Client: Which surface of the target, a cysteine hydrolase from Bacillaceae, does this minibinder cover?

Consultant: A mostly helical patch, with a hydrophobic centre and charged and polar side chains around it. All structures and outcomes here are computed, so experiments might show different effects on binding.

Client: The target sequence is: MKDIHPALIIIDMINNFDFSHGPILAKKALQIAHPIKKLKKNFNEKGLPVIFINDHYNLWRAEYTKIIELCRNQYSQPVFEILLPEEHDYFLIKPKHSAFYGTALNTLLHQLKVNTLILSGIAGNICVLFTANDAYMREFQLYVPENCIASADDQDNQYALTMMQNVLKANIQPATAKNYIM

The 64-residue starting binder is: GISREELLDLYDNAETYEEVEDFMEKHGFSDEDIDEAAKDSDSPEDFKYDLLFALFTYYFKQEQ

Backbone model:
């Protein structure tokens, strides 16, 4: 059994939900925030990396507190009470859908000697899916726990999970235990 | 009102939507409030989080 050096990747959970079906996605984001919070806490306690990767909202200075305040509204506020970056977490901004495109993520992961990614966040059928594909092409071992990703449409979410499992060889088992993959 | 600590404890620990309903009723939410909060729910788990979302919304309005 090879050694697993995992990172928890949290995608676009700082979000204003200002789009078609955004309110629906916000409620699902609150649901997945629960297991993501537990994973993050476990990773923090074990000194394992947690990396938030988020759309820039035109705030390119990479100060997540300003992005939080720009995104804060009635839909995002409940999610923010559960899951926000802390000082010991890494934070990156992304210009496009994939967390690898135009970001320092690949370099950071190699510096941290990470070989395994746990992908989480929103939207499962968009940013999570496209990040998973880029991670697969870079030969990372992939975990995409089904209870830690959400899409505005449940069927689209299931299609994305099936593709990640069957095509990208991701393990999509839910994150249900303190020692998930460890 | 509802304290932040009570709400977070409920979010972390409630396993069923009935636990969230009981909390809401204890704090003066009517059956109509509960029905409206979860009118679009498709499952018991969706119902639980729709109710929690409504409680967070209520909490933030009392903070204004």
């Amino acid at each position: 059994m090879k050694d697993i050096h995992p990172a928890l990747i949290i995608i676009d959970m700082i979000n204003n939900f200002d789009f078609s079906h955004g309110p629906i996605l916000a409620k699902k984001a609150l649901q997945i925030a629960h297991p993501i919070k537990k994973l993050k806490k476990n990773f923090n306690e074990k000194g394992l990396p947690v990396i938030f990767i988020n759309d820039h909202y035109n705030l390119w200075r990479a100060e997540y507190t300003k992005i939080i305040e720009l995104c804060r509204n009635q839909y995002s506020q409940p999610v923010f009470e559960i899951l926000l970056p802390e000082e010991h977490d890494y934070f990156l901004i992304k210009p496009k859908h994939s967390a690898f495109y135009g970001t320092a993520l690949n370099t950071l992961l190699h510096q941290l000697k990470v070989n395994t990614l746990i992908l989480s966040g929103i939207a499962g059928n968009i940013c999570v899916l496209f990040t998973a594909n880029d991670a697969y092409m870079r030969e990372f071992q992939l975990y995409v726990p089904e209870n830690c990703i959400a899409s505005a449409d449940d069927q689209d979410n299931q299609y994305a999970l099936t593709m990640m499992q069957n095509v990208l060889k991701a393990n999509i088992q839910p994150a249900t235990a303190k020692n998930y993959i460890m | 009102g509802i304290s932040r600590e009570e709400l977070l404890d409920l979010y972390d620990n409630a396993e069923t939507y009935e636990e969230v309903e009981d909390f809401m009723e204890k704090h003066g939410f009517s059956d109509e409030d509960i029905d409206e909060a979860a009118k679009d729910s498709d499952s018991p788990e969706d119902f639980k989080y729709d109710l929690l979302f409504a409680l967070f919304t209520y909490y933030f309005k009392q903070e204004q």

How do they meet?

Consultant: Binder helix 4 lays Tyr49, Phe53, Phe56 and Phe60 across the area around target Leu30 and Pro78. Helix 1 adds Tyr11, while its Arg4 and Asp12 form salt bridges with target Glu81 and Lys37, respectively. Each variant is compared with its parent, the best design so far.

Client: What does D46E, in helix 4, do?

Consultant: It scores above the start and becomes the parent. Glutamate, like aspartate, leaves a negative charge near target Asp154, while binder Tyr49 gains a contact with target His34. The longer side chain may accommodate the repulsion more easily.

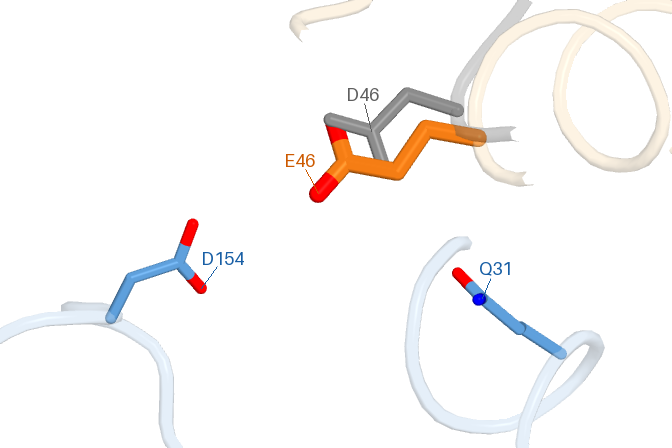
D46E near target Gln31 and Asp154, with the old side chain gray, the new one orange and target residues blue. In every panel, a dashed line is a polar contact in that particular model; the text goes by what most predictions agree on, which may be fewer bonds.

Client: And F53Y, further along that helix?

Consultant: It scores level with the parent, so Phe53 stays. Phenylalanine rests against target Ala26, Lys27, Leu30, Tyr75 and Pro78. Tyrosine keeps most of this, trading the packing against Tyr75 for a hydrogen bond to its backbone.

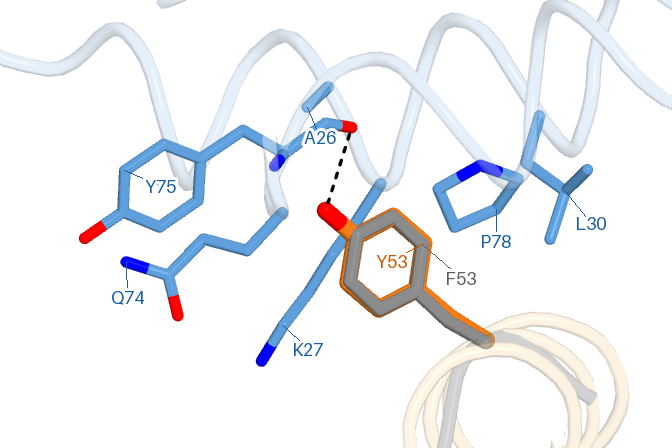
F53Y among target Ala26, Lys27, Leu30, Tyr75 and Pro78.

Client: How about F60N, near the binder's C-terminus?

Consultant: The calculation has no real preference, and the parent stands. The ring touches target Gln77, Pro78 and Glu81, whereas asparagine reaches only Gln77. That extra packing seems to count for little.

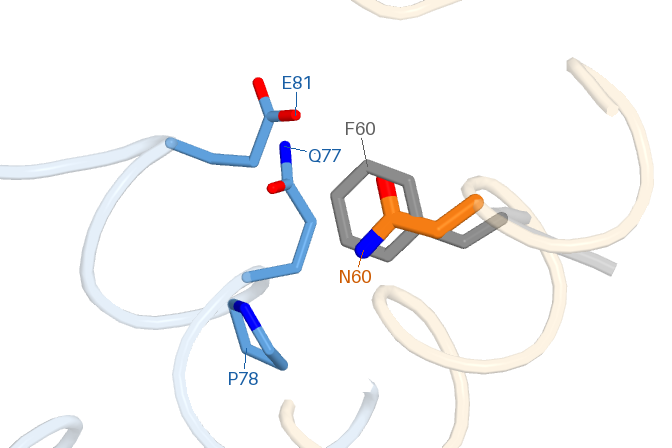
F60N beside target Gln77, Pro78 and Glu81.

Client: What comes of Y49L+F60M, both in helix 4?

Consultant: The pair underperforms badly in silico. Leucine keeps Tyr49's contact with target Gln31 but loses His34, and methionine retains only target Gln77. New polar contacts elsewhere, including a salt bridge from binder Asp50 to target Lys27, do not compensate. Since position 60 tolerates asparagine, I suspect the loss of Tyr49, but neither substitution is tested alone.

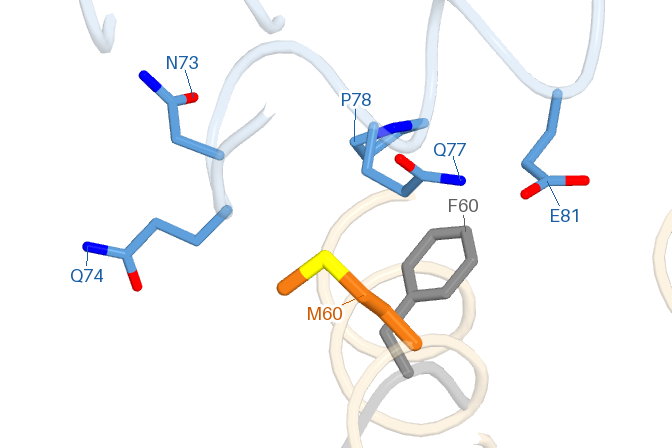
F60M near target Gln77, Pro78 and Glu81.

Client: And F56V, in the same helix?

Consultant: It scores far below the parent. Phe56 spans target Leu30, Pro78 and Glu81, and with valine the binder has no reliably predicted placement. A short, branched side chain probably cannot fill that space.

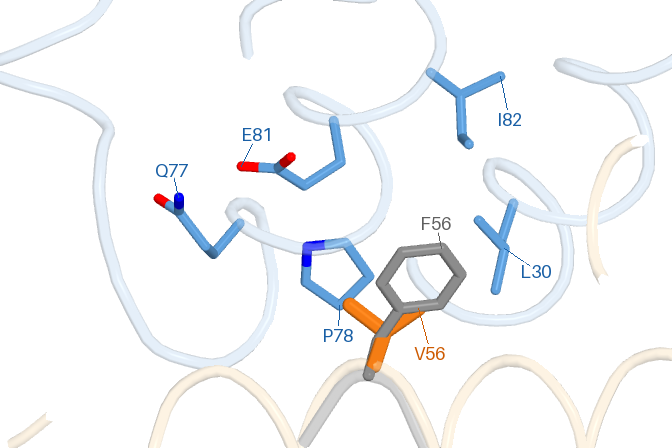
F56V overlaid on the parent's pose, with target Leu30, Pro78, Glu81 and Ile82.

Client: Where does D50Y, also in helix 4, land?

Consultant: The calculation strongly disfavors it. Asp50 only grazes target Lys27, yet the variant cannot be positioned with confidence. The contacts do not explain so large a drop, though a bulky ring might not fit there.

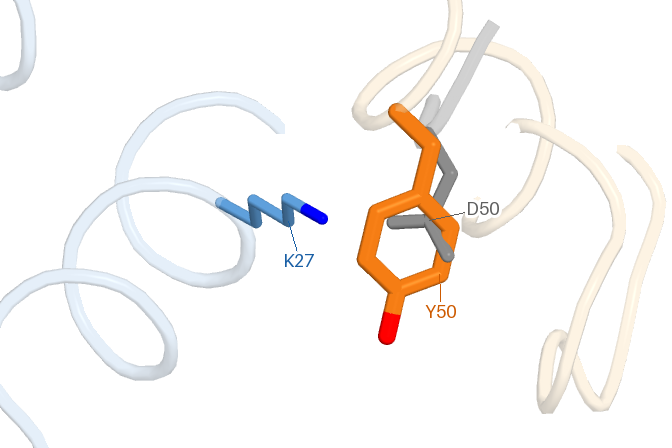
D50Y superimposed on the parent's pose, beside target Lys27.

Client: What about F53L?

Consultant: This variant falls far below the parent. Of the target residues surrounding the phenylalanine, leucine holds only Leu30. Binder Tyr49 also loses target His34, although binder Asp50 gains a salt bridge to target Lys27. Hydrophobicity alone apparently cannot replace a broad, flat ring.

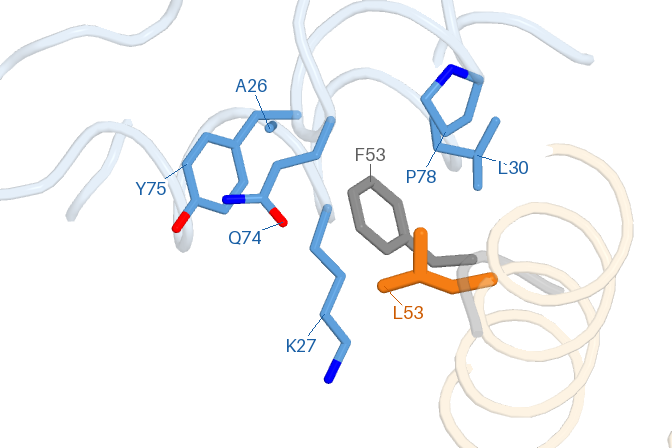
F53L with target Ala26, Lys27, Leu30, Tyr75 and Pro78.

Client: And E32A, over in helix 3?

Consultant: It scores about the same and is not kept. Neither glutamate nor alanine makes lasting contact with the target, which fits that indifference.

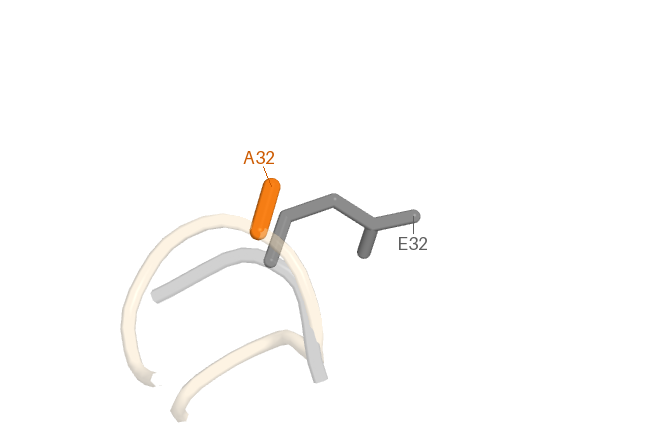
E32A, with no target residue near enough to be drawn.

Client: How does F53K fare?

Consultant: It heavily underperforms the parent in silico. The ring's packing gives way to an uncertain binding arrangement. Lysine likely suits this spot poorly, bringing a positive charge next to target Lys27 and the nonpolar Leu30.

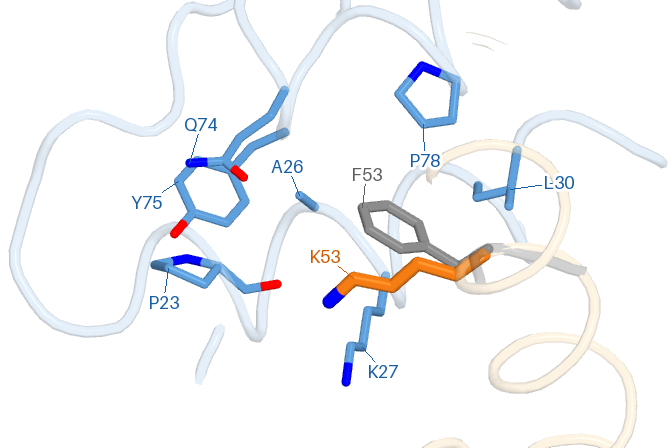
F53K placed on the parent's pose, among target Ala26, Lys27, Leu30, Tyr75 and Pro78.

Client: What happens with Y11I, in helix 1?

Consultant: It is strongly disfavored by the calculation. Tyr11 lies against target Leu30, His34 and Ile82, and hydrogen bonds to the backbone of the first two. Isoleucine, with neither ring nor hydroxyl, keeps only Ile82. Binder Asp12 and Tyr49 also lose their contacts with target His34, suggesting that Tyr11 helps seat this whole side.

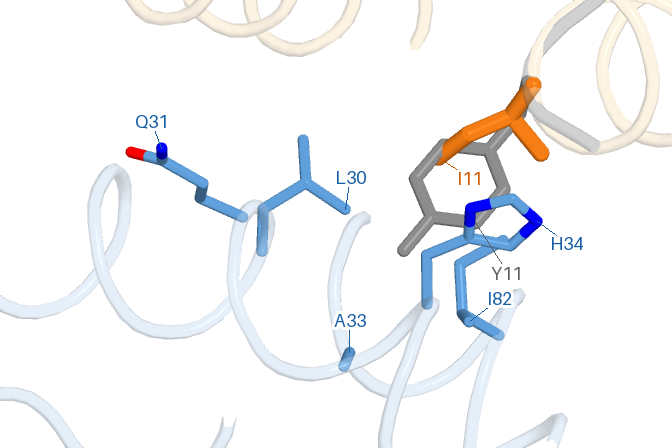
Y11I facing target Leu30, His34 and Ile82.

Client: And F53V, back in helix 4?

Consultant: Valine scores far below phenylalanine. No dependable pose emerges, presumably because valine is too short to reach across from target Ala26 to Pro78 as the ring does.

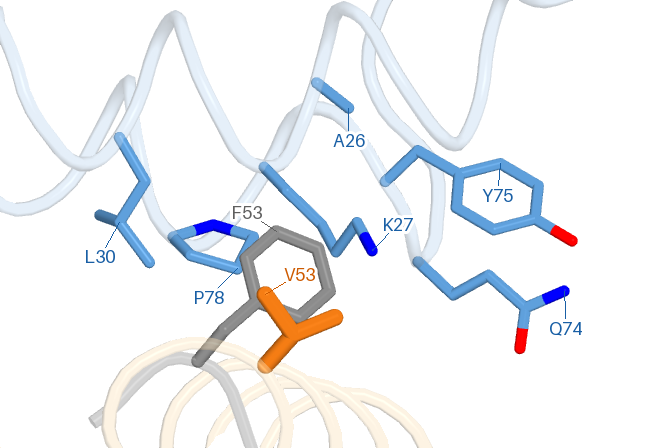
F53V near target Ala26, Lys27, Leu30, Tyr75 and Pro78.

Client: What about D12E+F53M, in helices 1 and 4?

Consultant: Together they underperform by a wide margin in silico. In the parent, Asp12 pairs with target Lys37 and hydrogen bonds through its backbone to target His34, while Phe53 fills its niche. The variant's placement is unresolved. Losing the ring would fit the other results at 53, but the two effects cannot be separated.

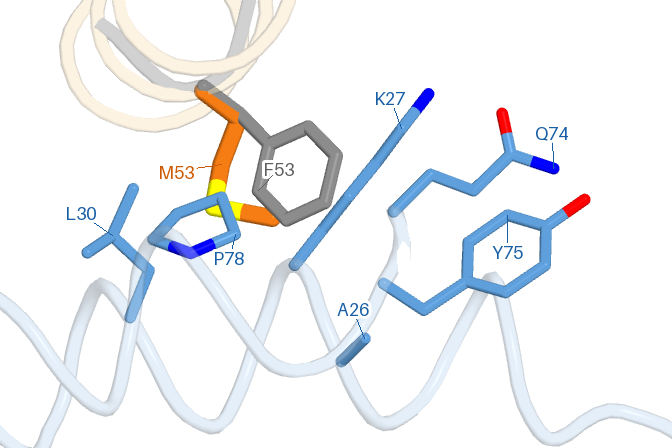
F53M overlaid on the parent's pose, with target Ala26, Lys27, Leu30, Tyr75 and Pro78.

Client: And R4A+F53L, in those same helices?

Consultant: The calculation disfavors this pair sharply. Alanine cannot make Arg4's salt bridge to target Glu81, leucine lacks the ring, and no trustworthy pose results. F53L is already very costly alone, so the worth of Arg4 remains unclear.

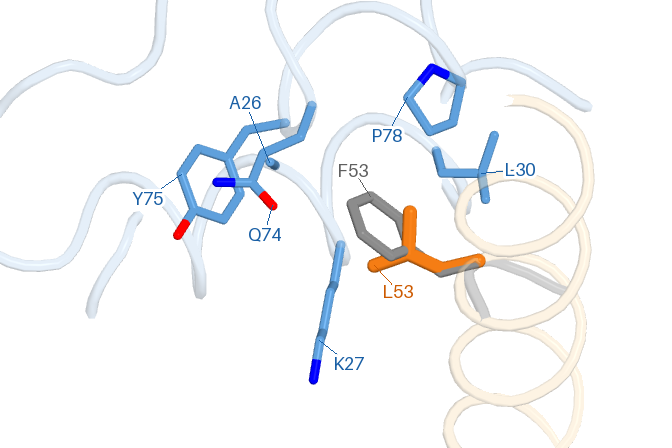
F53L laid onto the parent's pose, beside target Ala26, Lys27, Leu30, Tyr75 and Pro78.

Client: How does D42K+F60W, in a loop and helix 4, compare?

Consultant: It outperforms the parent in silico and replaces it. Binder Asp42 puts a negative charge near target Asp154, and lysine turns that into a salt bridge. Tryptophan keeps target Gln77, but leaves Pro78 and Glu81 for the target's loop residues Asn73 and Gln74. The charge match, the larger ring or both could account for the gain.

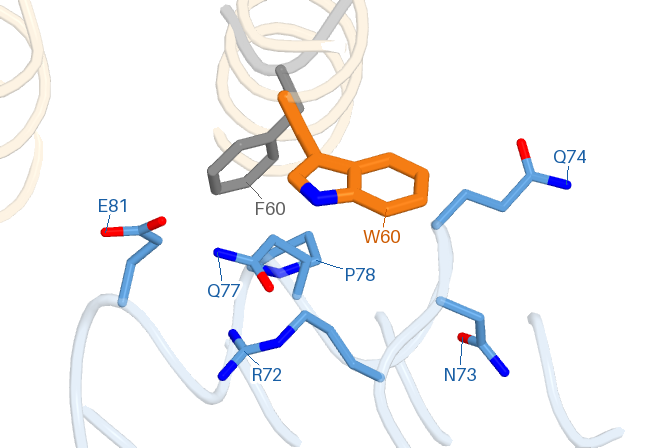
F60W with target Asn73, Gln74, Gln77, Pro78 and Glu81.

Client: And F56H+K61F, both in helix 4?

Consultant: That scores below the new parent and is dropped. Phe56 here touches target Leu30, Pro78, Glu81 and Ile82, and the smaller, more polar histidine loses Leu30 and Ile82. Binder Phe61 settles against target Gln74, which lysine only brushes. The lost hydrophobic packing may outweigh that addition, though neither substitution is isolated.

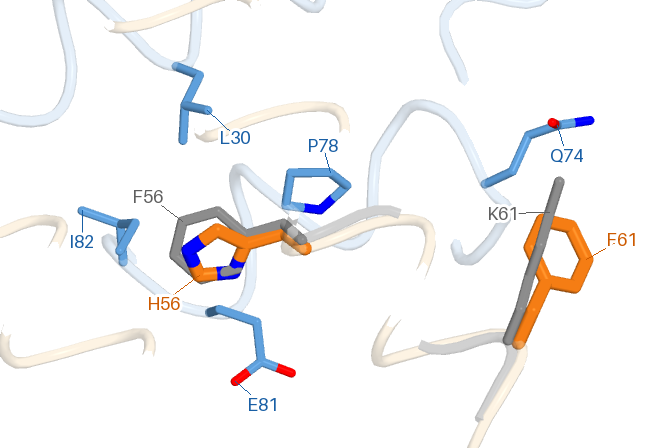
F56H+K61F near target Leu30, Gln74, Pro78, Glu81 and Ile82.

Client: Which design is best overall?

Consultant: D46E+D42K+F60W, which scores above the start and has a confidently predicted interface. Its sequence is: GISREELLDLYDNAETYEEVEDFMEKHGFSDEDIDEAAKDSKSPEEFKYDLLFALFTYYWKQEQ

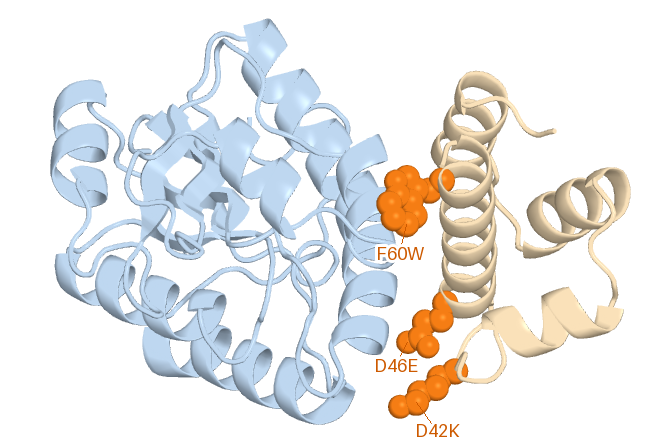
The final complex, with the target pale blue, the binder pale orange and the D42K, D46E and F60W side chains as orange spheres.

Client: So what does this target want from a binder?

Consultant: The predictions favor aromatic rings over target Leu30 and Pro78: phenylalanine or tyrosine at binder position 53, and phenylalanine at 56. They also favor binder Tyr11, which combines packing with hydrogen bonds to the target backbone, and, less certainly, Tyr49. At the binder's rim, glutamate is preferred to aspartate at 46, and Lys42, opposite target Asp154, is favored together with Trp60. Positions 32 and 60 tolerate some change. The calculations argue against aliphatic replacements at 11, 53 and 56, lysine at 53, and tyrosine at 50.